User: The target is a MazF family transcriptional regulator from Polyporales, possibly just one domain of it, and the binder is a 70-residue minibinder.

Target: MSAPLALNHDENVYLTVTITSSSPFAVNPAALVVHPSLTHLGMVGQLRDVQLLSVPRESWPRLQGEVLSALNALDGVRRVDVQDPPRMRAKRGGDEL

Starting binder: ESIIYRIYQLWLFYIENFGYIDYDQFKNILESHFDDGDKILTEILEKLEQFDEPIDEDELKSVLREFANQ

Co-folded model of the target and the binder:
Amino acid sequence: MSAPLALNHDENVYLTVTITSSSPFAVNPAALVVHPSLTHLGMVGQLRDVQLLSVPRESWPRLQGEVLSALNALDGVRRVDVQDPPRMRAKRGGDEL
Amino acid sequence: ESIIYRIYQLWLFYIENFGYIDYDQFKNILESHFDDGDKILTEILEKLEQFDEPIDEDELKSVLREFANQ
């Protein structure tokens, strides 16, 4: 069993890809790697229909359009969401500077 | 798998990998993973809105337990 995913938002942008359960991606989610910059990381939690991918953060501003287009063009992909990391500025009850 | 299980798995993922999640972010995440007009999701979100942010695990579990036996 691999360790829990350790995300490094300084180095990567993460994407969640929701697939239809009947698609070939349900059996082989690594096939979602349709761009050289993509890395498949696994399921989101235990949700087999939500797959986590990454793109190097240095490359993201240049590549996001073609990466998102390539993923959204796939038959069997319902949606692609970009996961912006939370900044460390939200606290319980709010914190004003 | 039930909507309750999916909600909990999404929360666990974001908390364990991102550190925290506020209500608006969690609502947006859940709405992207469920169809519009899901009644159970709507009720869960209404209950979660009542807590101070960020929502902790015990608060989430408390709400989810209300719906797990329905």

What is the site like?

Reply: It spans several strands and their neighboring loops, mixing hydrophobic, polar and charged side chains. All structures and binding changes here come from a prediction model's assessment of each variant, and none is measured. Each step is compared with the parent sequence, meaning the best design so far.

User: What does the swap D22T do, in a binder loop?

Reply: It is disfavored by the calculation. It removes a negative charge, but neither version has a reliable placement on the target, so contacts cannot explain the result.

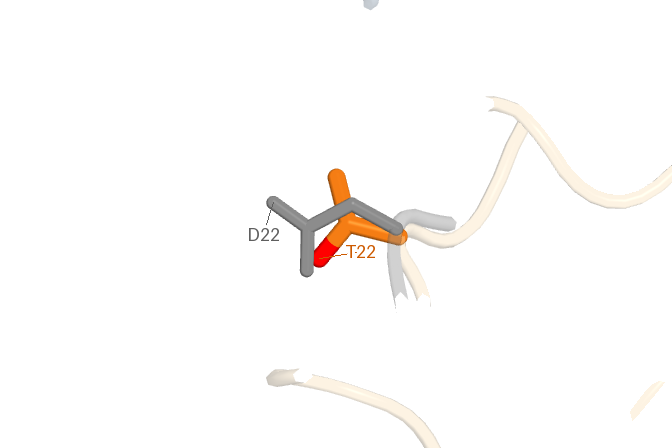
D22T, with the old binder laid onto the new pose and no target residue near enough to draw; close-ups show old side chains gray, new ones orange and target residues blue. These views use one predicted model apiece and draw its polar contacts as dashes; the description keeps to bonds found in a majority of the models.

User: What about F18V in helix 1, S32D in helix 2 and D52Q in a loop?

Reply: Predicted affinity decreases. The binder loses an aromatic ring and relocates a negative charge, and its position remains uncertain.

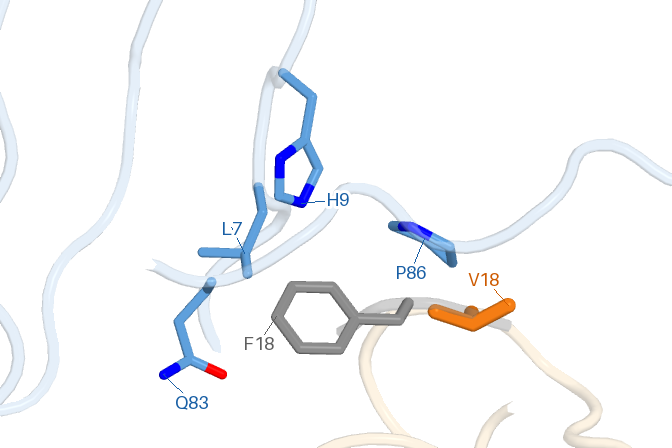
F18V with target Leu7, His9, Gln83 and Pro86.

User: And S32D with the loop swap P54K?

Reply: This pair is expected to hurt, again without a dependable pose. Both variants carrying binder Asp32 fall behind, though neither tests it alone.

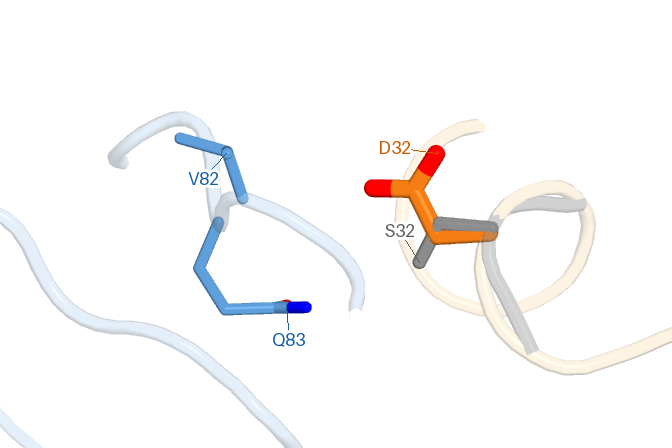
S32D with target Val82 and Gln83, the old binder laid onto the new pose.

User: How do F13R in helix 1 and the loop swaps E53N and D56T fare?

Reply: The binder is less likely to bind, by the model. Replacing a ring with arginine and removing acids makes it less negative, but there is no trustworthy interface to interpret. The starting design remains the parent sequence.

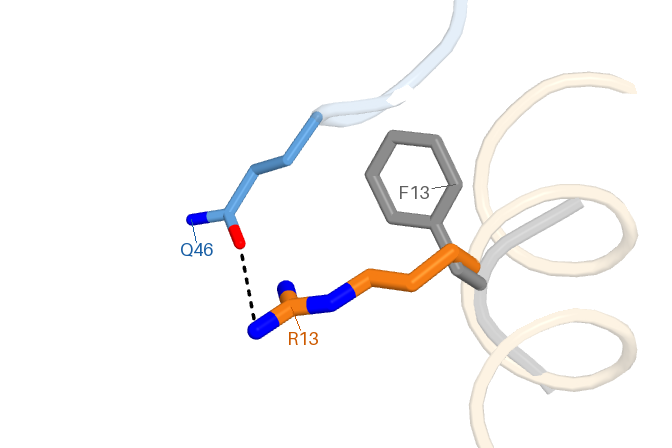
F13R with target Gln46, the old binder laid onto the new pose.

User: What happens with I15S in helix 1, Y20D in a loop and S32K?

Reply: Predicted affinity increases, and all three swaps are carried forward. The binder now adopts a credible pose, with its Lys32 hydrogen bonding to target Arg79 through a backbone atom and resting against target Asp81. A long, positive side chain plausibly suits that acidic neighbor. Binder Ser15 and Asp20 make no consistent contact, but they could matter indirectly, so the credit stays shared.

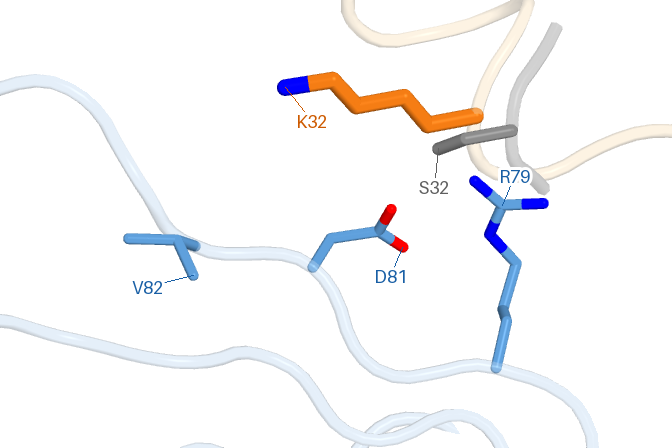
S32K with target Arg79, Asp81 and Val82.

User: What about Y5F in helix 1 with E49K in helix 3?

Reply: The pair is favored by the calculation and joins the parent sequence. Binder Tyr5 only grazes target Gln46, whereas Phe5 lies against both Gln46 and Leu47. Dropping the hydroxyl may let the ring settle beside the hydrophobic leucine. Binder position 49 has no stable contact either way, though its charge reversal could contribute. The gain comes despite the loss of a salt bridge from binder Asp22 to target Arg89.

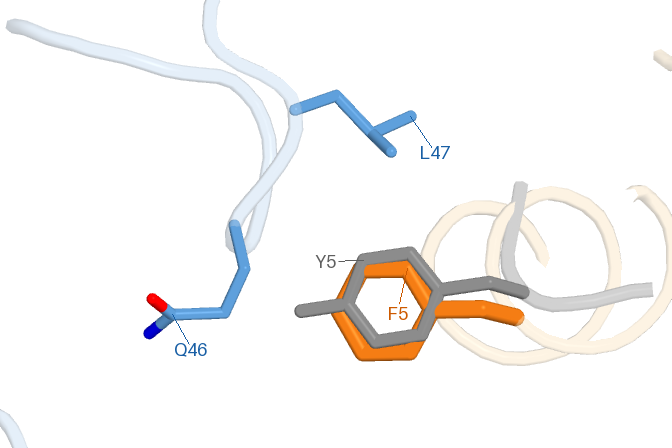
Y5F with target Gln46 and Leu47.

User: And R6Y, N17Y and F18S, all in helix 1?

Reply: Predicted affinity decreases sharply. In the parent sequence, binder Arg6 leans on target Leu47 and forms a salt bridge with Asp49. Binder Asn17 touches target Leu7 and makes a backbone hydrogen bond with His9, while binder Phe18 nestles against target Leu7, His9 and Gln83. The swaps remove the charge, enlarge the asparagine's slot and strip away the phenylalanine ring, and no reliable pose survives. Any of them could be responsible.

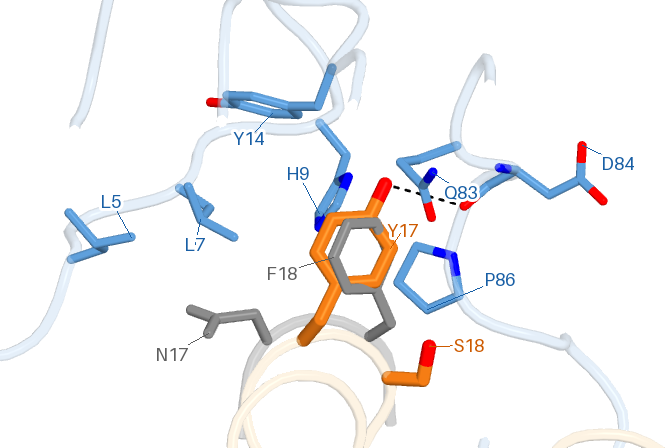
N17Y and F18S with target Leu5, Leu7, His9, Tyr14, Gln83, Asp84 and Pro86.

User: What do F13Y, N17G and F18Y do?

Reply: They are expected to hurt badly, and the binder's placement becomes uncertain. Its Phe13 normally sits against target Leu5, Val44 and Leu52, a hydrophobic patch where a hydroxyl might lack a partner. Tyr18 adds a hydroxyl too, while Gly17 removes the side chain beside target Leu7 and may loosen the helix. These effects cannot be separated.

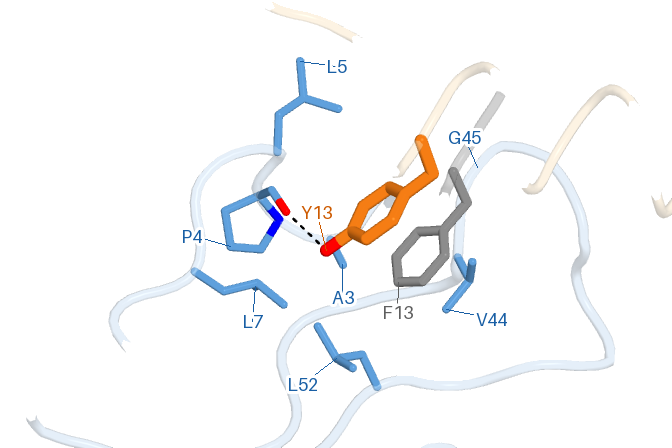
F13Y with target Ala3, Pro4, Leu5, Leu7, Val44, Gly45 and Leu52.

User: How about F18S, the adjacent loop swap G19T, and K32I?

Reply: This variant is far less likely to bind, by the model, and lacks a convincing pose. Binder Lys32 in the parent sequence lies along target Arg79 and forms a salt bridge with Asp81, which isoleucine cannot do. The ring at binder position 18 goes too. Binder Gly19 has no regular contact, but threonine could restrict the turn out of helix 1.

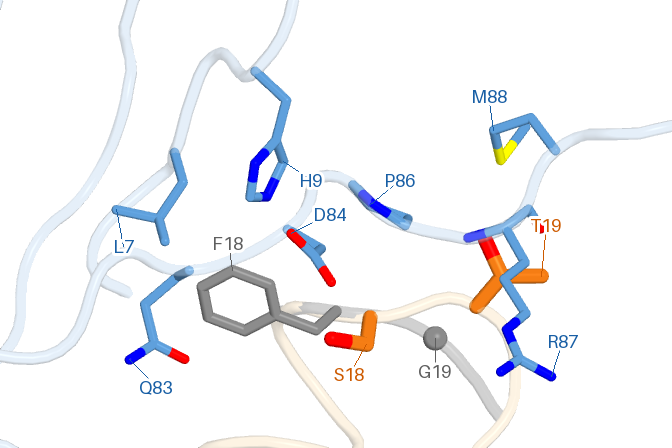
F18S and G19T with target Leu7, His9, Gln83, Asp84, Pro86, Arg87 and Met88, the variant laid onto the earlier design's pose.

User: What does D22T do in the current parent sequence?

Reply: Predicted affinity decreases. Binder Asp22 here forms a salt bridge with target Arg87, while neutral Thr22 keeps no lasting contact. Losing that charge pair is a plausible cause, although the same swap also fares worse in the starting design, where no bridge can be established.

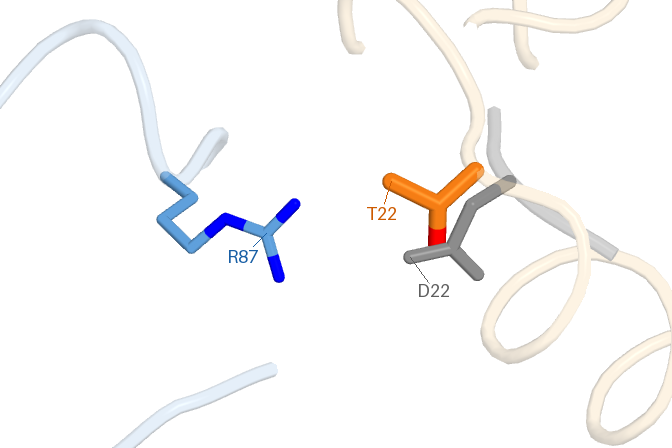
D22T with target Arg87.

User: And R6H together with K32Y?

Reply: They are strongly disfavored by the calculation, leaving no dependable pose. Binder Arg6 and Lys32 pair with target Asp49 and Asp81, respectively. Histidine is shorter and mostly neutral, and tyrosine is uncharged, so losing those salt bridges may explain the drop.

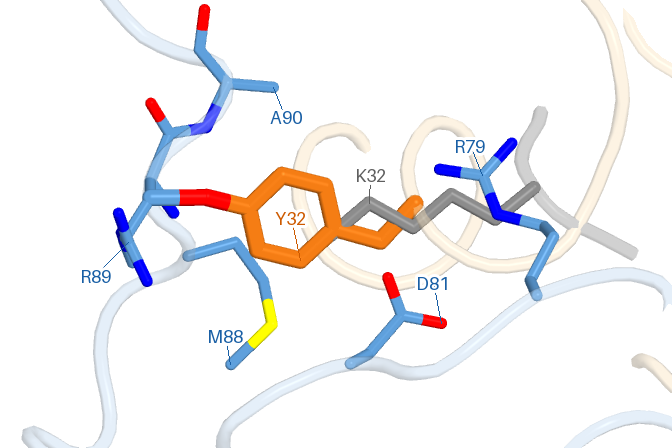
K32Y with target Arg79, Asp81, Met88, Arg89 and Ala90.

User: What about I4V in helix 1?

Reply: Predicted affinity is essentially unchanged, and the parent sequence stays. Neither residue engages the target consistently, so trimming a methyl group appears to matter little.

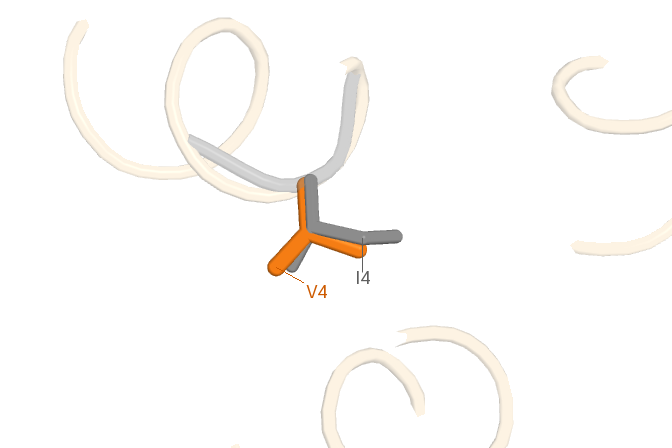
I4V, with no target residue near enough to draw.

User: And Q50K in helix 3?

Reply: The calculation is about neutral on it, and it is not kept. It adds a positive charge, but neither glutamine nor lysine finds a steady partner on the target.

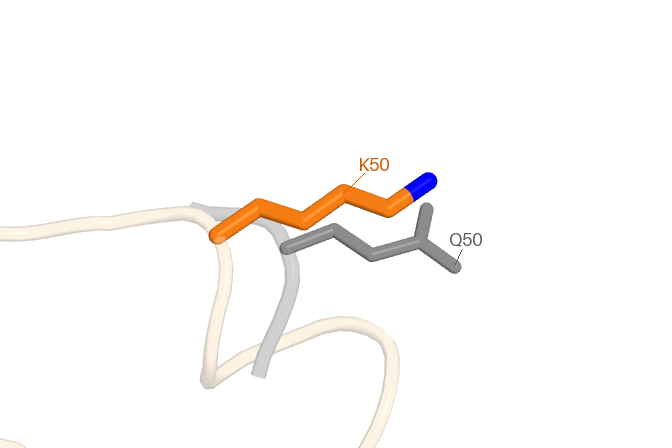
Q50K, with no target residue near enough to draw.

User: How do L10P in helix 1, F18K and K32L fare?

Reply: Predicted affinity decreases steeply. Binder Leu10 normally rests on target Leu47, and proline there is liable to distort the helix. The other swaps put a charge in place of the ring beside target Leu7 and remove the charge facing target Asp81. The model can no longer place the binder with confidence.

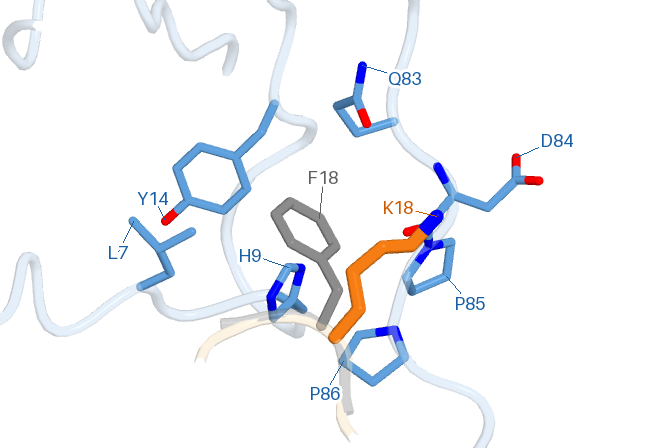
F18K with target Leu7, His9, Tyr14, Gln83, Asp84, Pro85 and Pro86, the variant laid onto the earlier design's pose.

User: What does Q25W do in helix 2?

Reply: It is expected to help and enters the parent sequence. Binder Gln25 touches target Arg87, yet the much larger Trp25 shows no persistent target contact at this step. The gain belongs to this swap, but the contacts do not explain it.

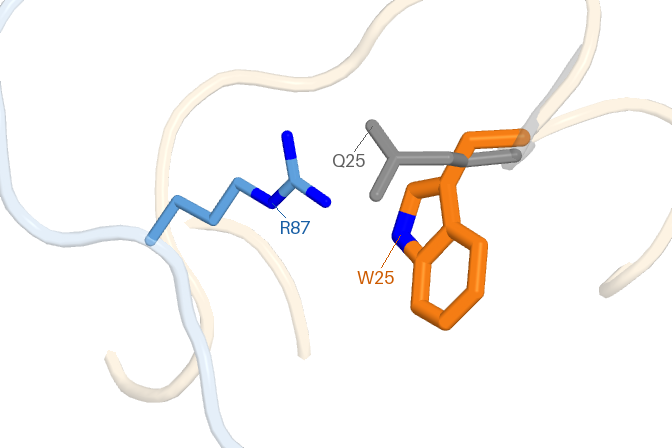
Q25W with target Arg87.

User: What about Q9E in helix 1 with H33R in helix 2?

Reply: The pair is heavily disfavored by the calculation. Binder Glu9 retains the glutamine's hydrogen bond to the backbone of target Gln46 and its packing with Gln46 and Leu47. Binder Arg33 trades the histidine's contact with target Val50 for a hydrogen bond to Thr16 and a salt bridge with Asp81. Burying charge may be costly at either position, but that is an inference. New polar contacts do not guarantee a better prediction.

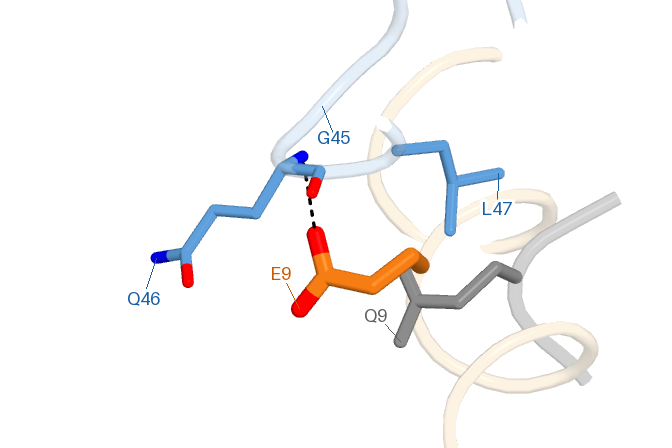
Q9E with target Gly45, Gln46 and Leu47.

User: And R6Q with the loop swap P54H?

Reply: Predicted affinity decreases greatly. Binder Gln6 still touches target Leu47 but loses the salt bridge with Asp49, and binder His54 lacks the proline's faint contact with target Arg92. Elsewhere, binder Phe5 parts from target Leu47 and binder His33 from target Val50, while binder Lys32 exchanges packing on target Arg79 for a backbone hydrogen bond. The missing arginine charge is a likely contributor, though P54H may share the blame.

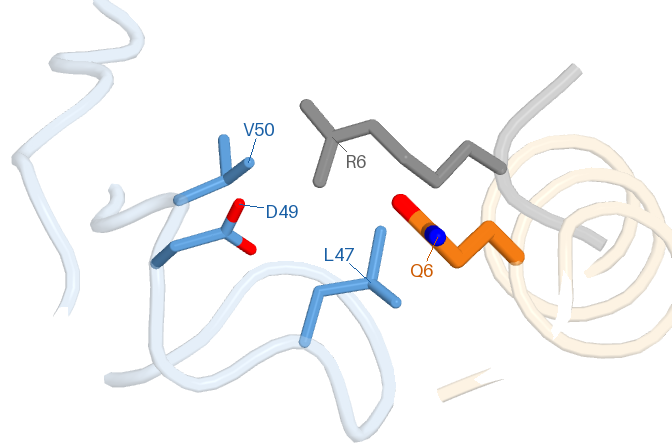
R6Q with target Leu47, Asp49 and Val50.

User: What do E1S at the N-terminus, I3M in helix 1 and E66L in helix 4 do?

Reply: The binder is more likely to bind, by the model, and all three are kept. None of these positions holds a target contact before or after. The swaps remove negative charge and may affect the binder's own fold, but the interface offers no direct explanation.

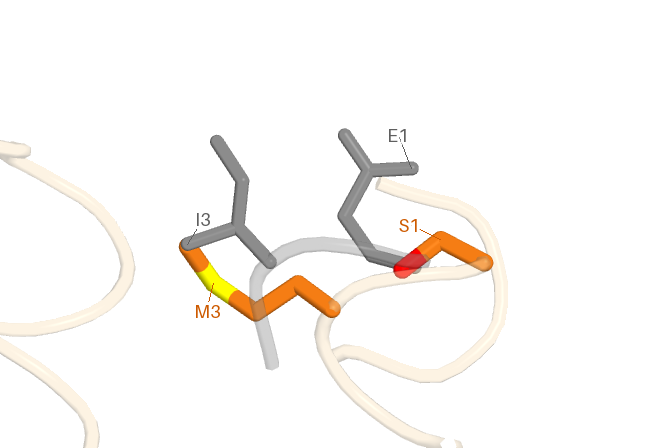
E1S and I3M, with no target residue near enough to draw.

User: Which design comes out best overall?

Reply: The one from that last step, carrying E1S, I3M, Y5F, I15S, Y20D, Q25W, S32K, E49K and E66L. It has a confidently modelled interface and is far more likely to bind than the start, by the model.

Final binder: SSMIFRIYQLWLFYSENFGDIDYDWFKNILEKHFDDGDKILTEILEKLKQFDEPIDEDELKSVLRLFANQ

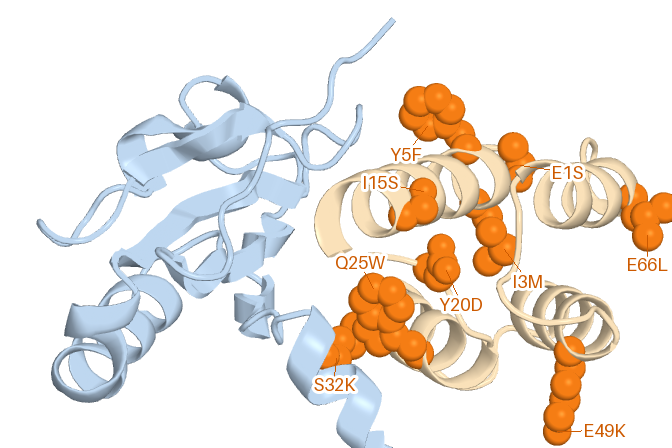
The whole final complex, with the target pale blue, the binder pale orange and side chains that differ from the start as orange spheres.

User: So what does this target want from a binder?

Reply: The predictions favor a largely hydrophobic face on helix 1, edged with polar groups. Binder Phe5 and Leu10 cover target Leu47, binder Phe13 meets target Val44 and Leu52, and binder Phe18 sits against target Leu7, His9 and Gln83. Neutral side chains accompany the hydrogen bonds, from binder Gln9, Tyr14 and Asn17 to target Gln46, Gln83 and His9, respectively.

They also favor long, positive side chains at binder positions 6 and 32. Arg6 pairs with target Asp49, while Lys32 rests on target Arg79 in the final model and bridges to Asp81 in earlier ones. Binder His33 covers target Val50. Target Arg89 finally gains a backbone hydrogen bond with binder Asp20 and packing from binder Trp25, and the calculation prefers aspartate to threonine at binder position 22.

The changes to avoid, by these predictions, are removing the positive charges at binder positions 6 and 32, replacing Phe13, Asn17 or Phe18, putting proline in helix 1, and charging positions 9 and 33 together. These warnings all come from combined swaps, so each position's own share remains uncertain.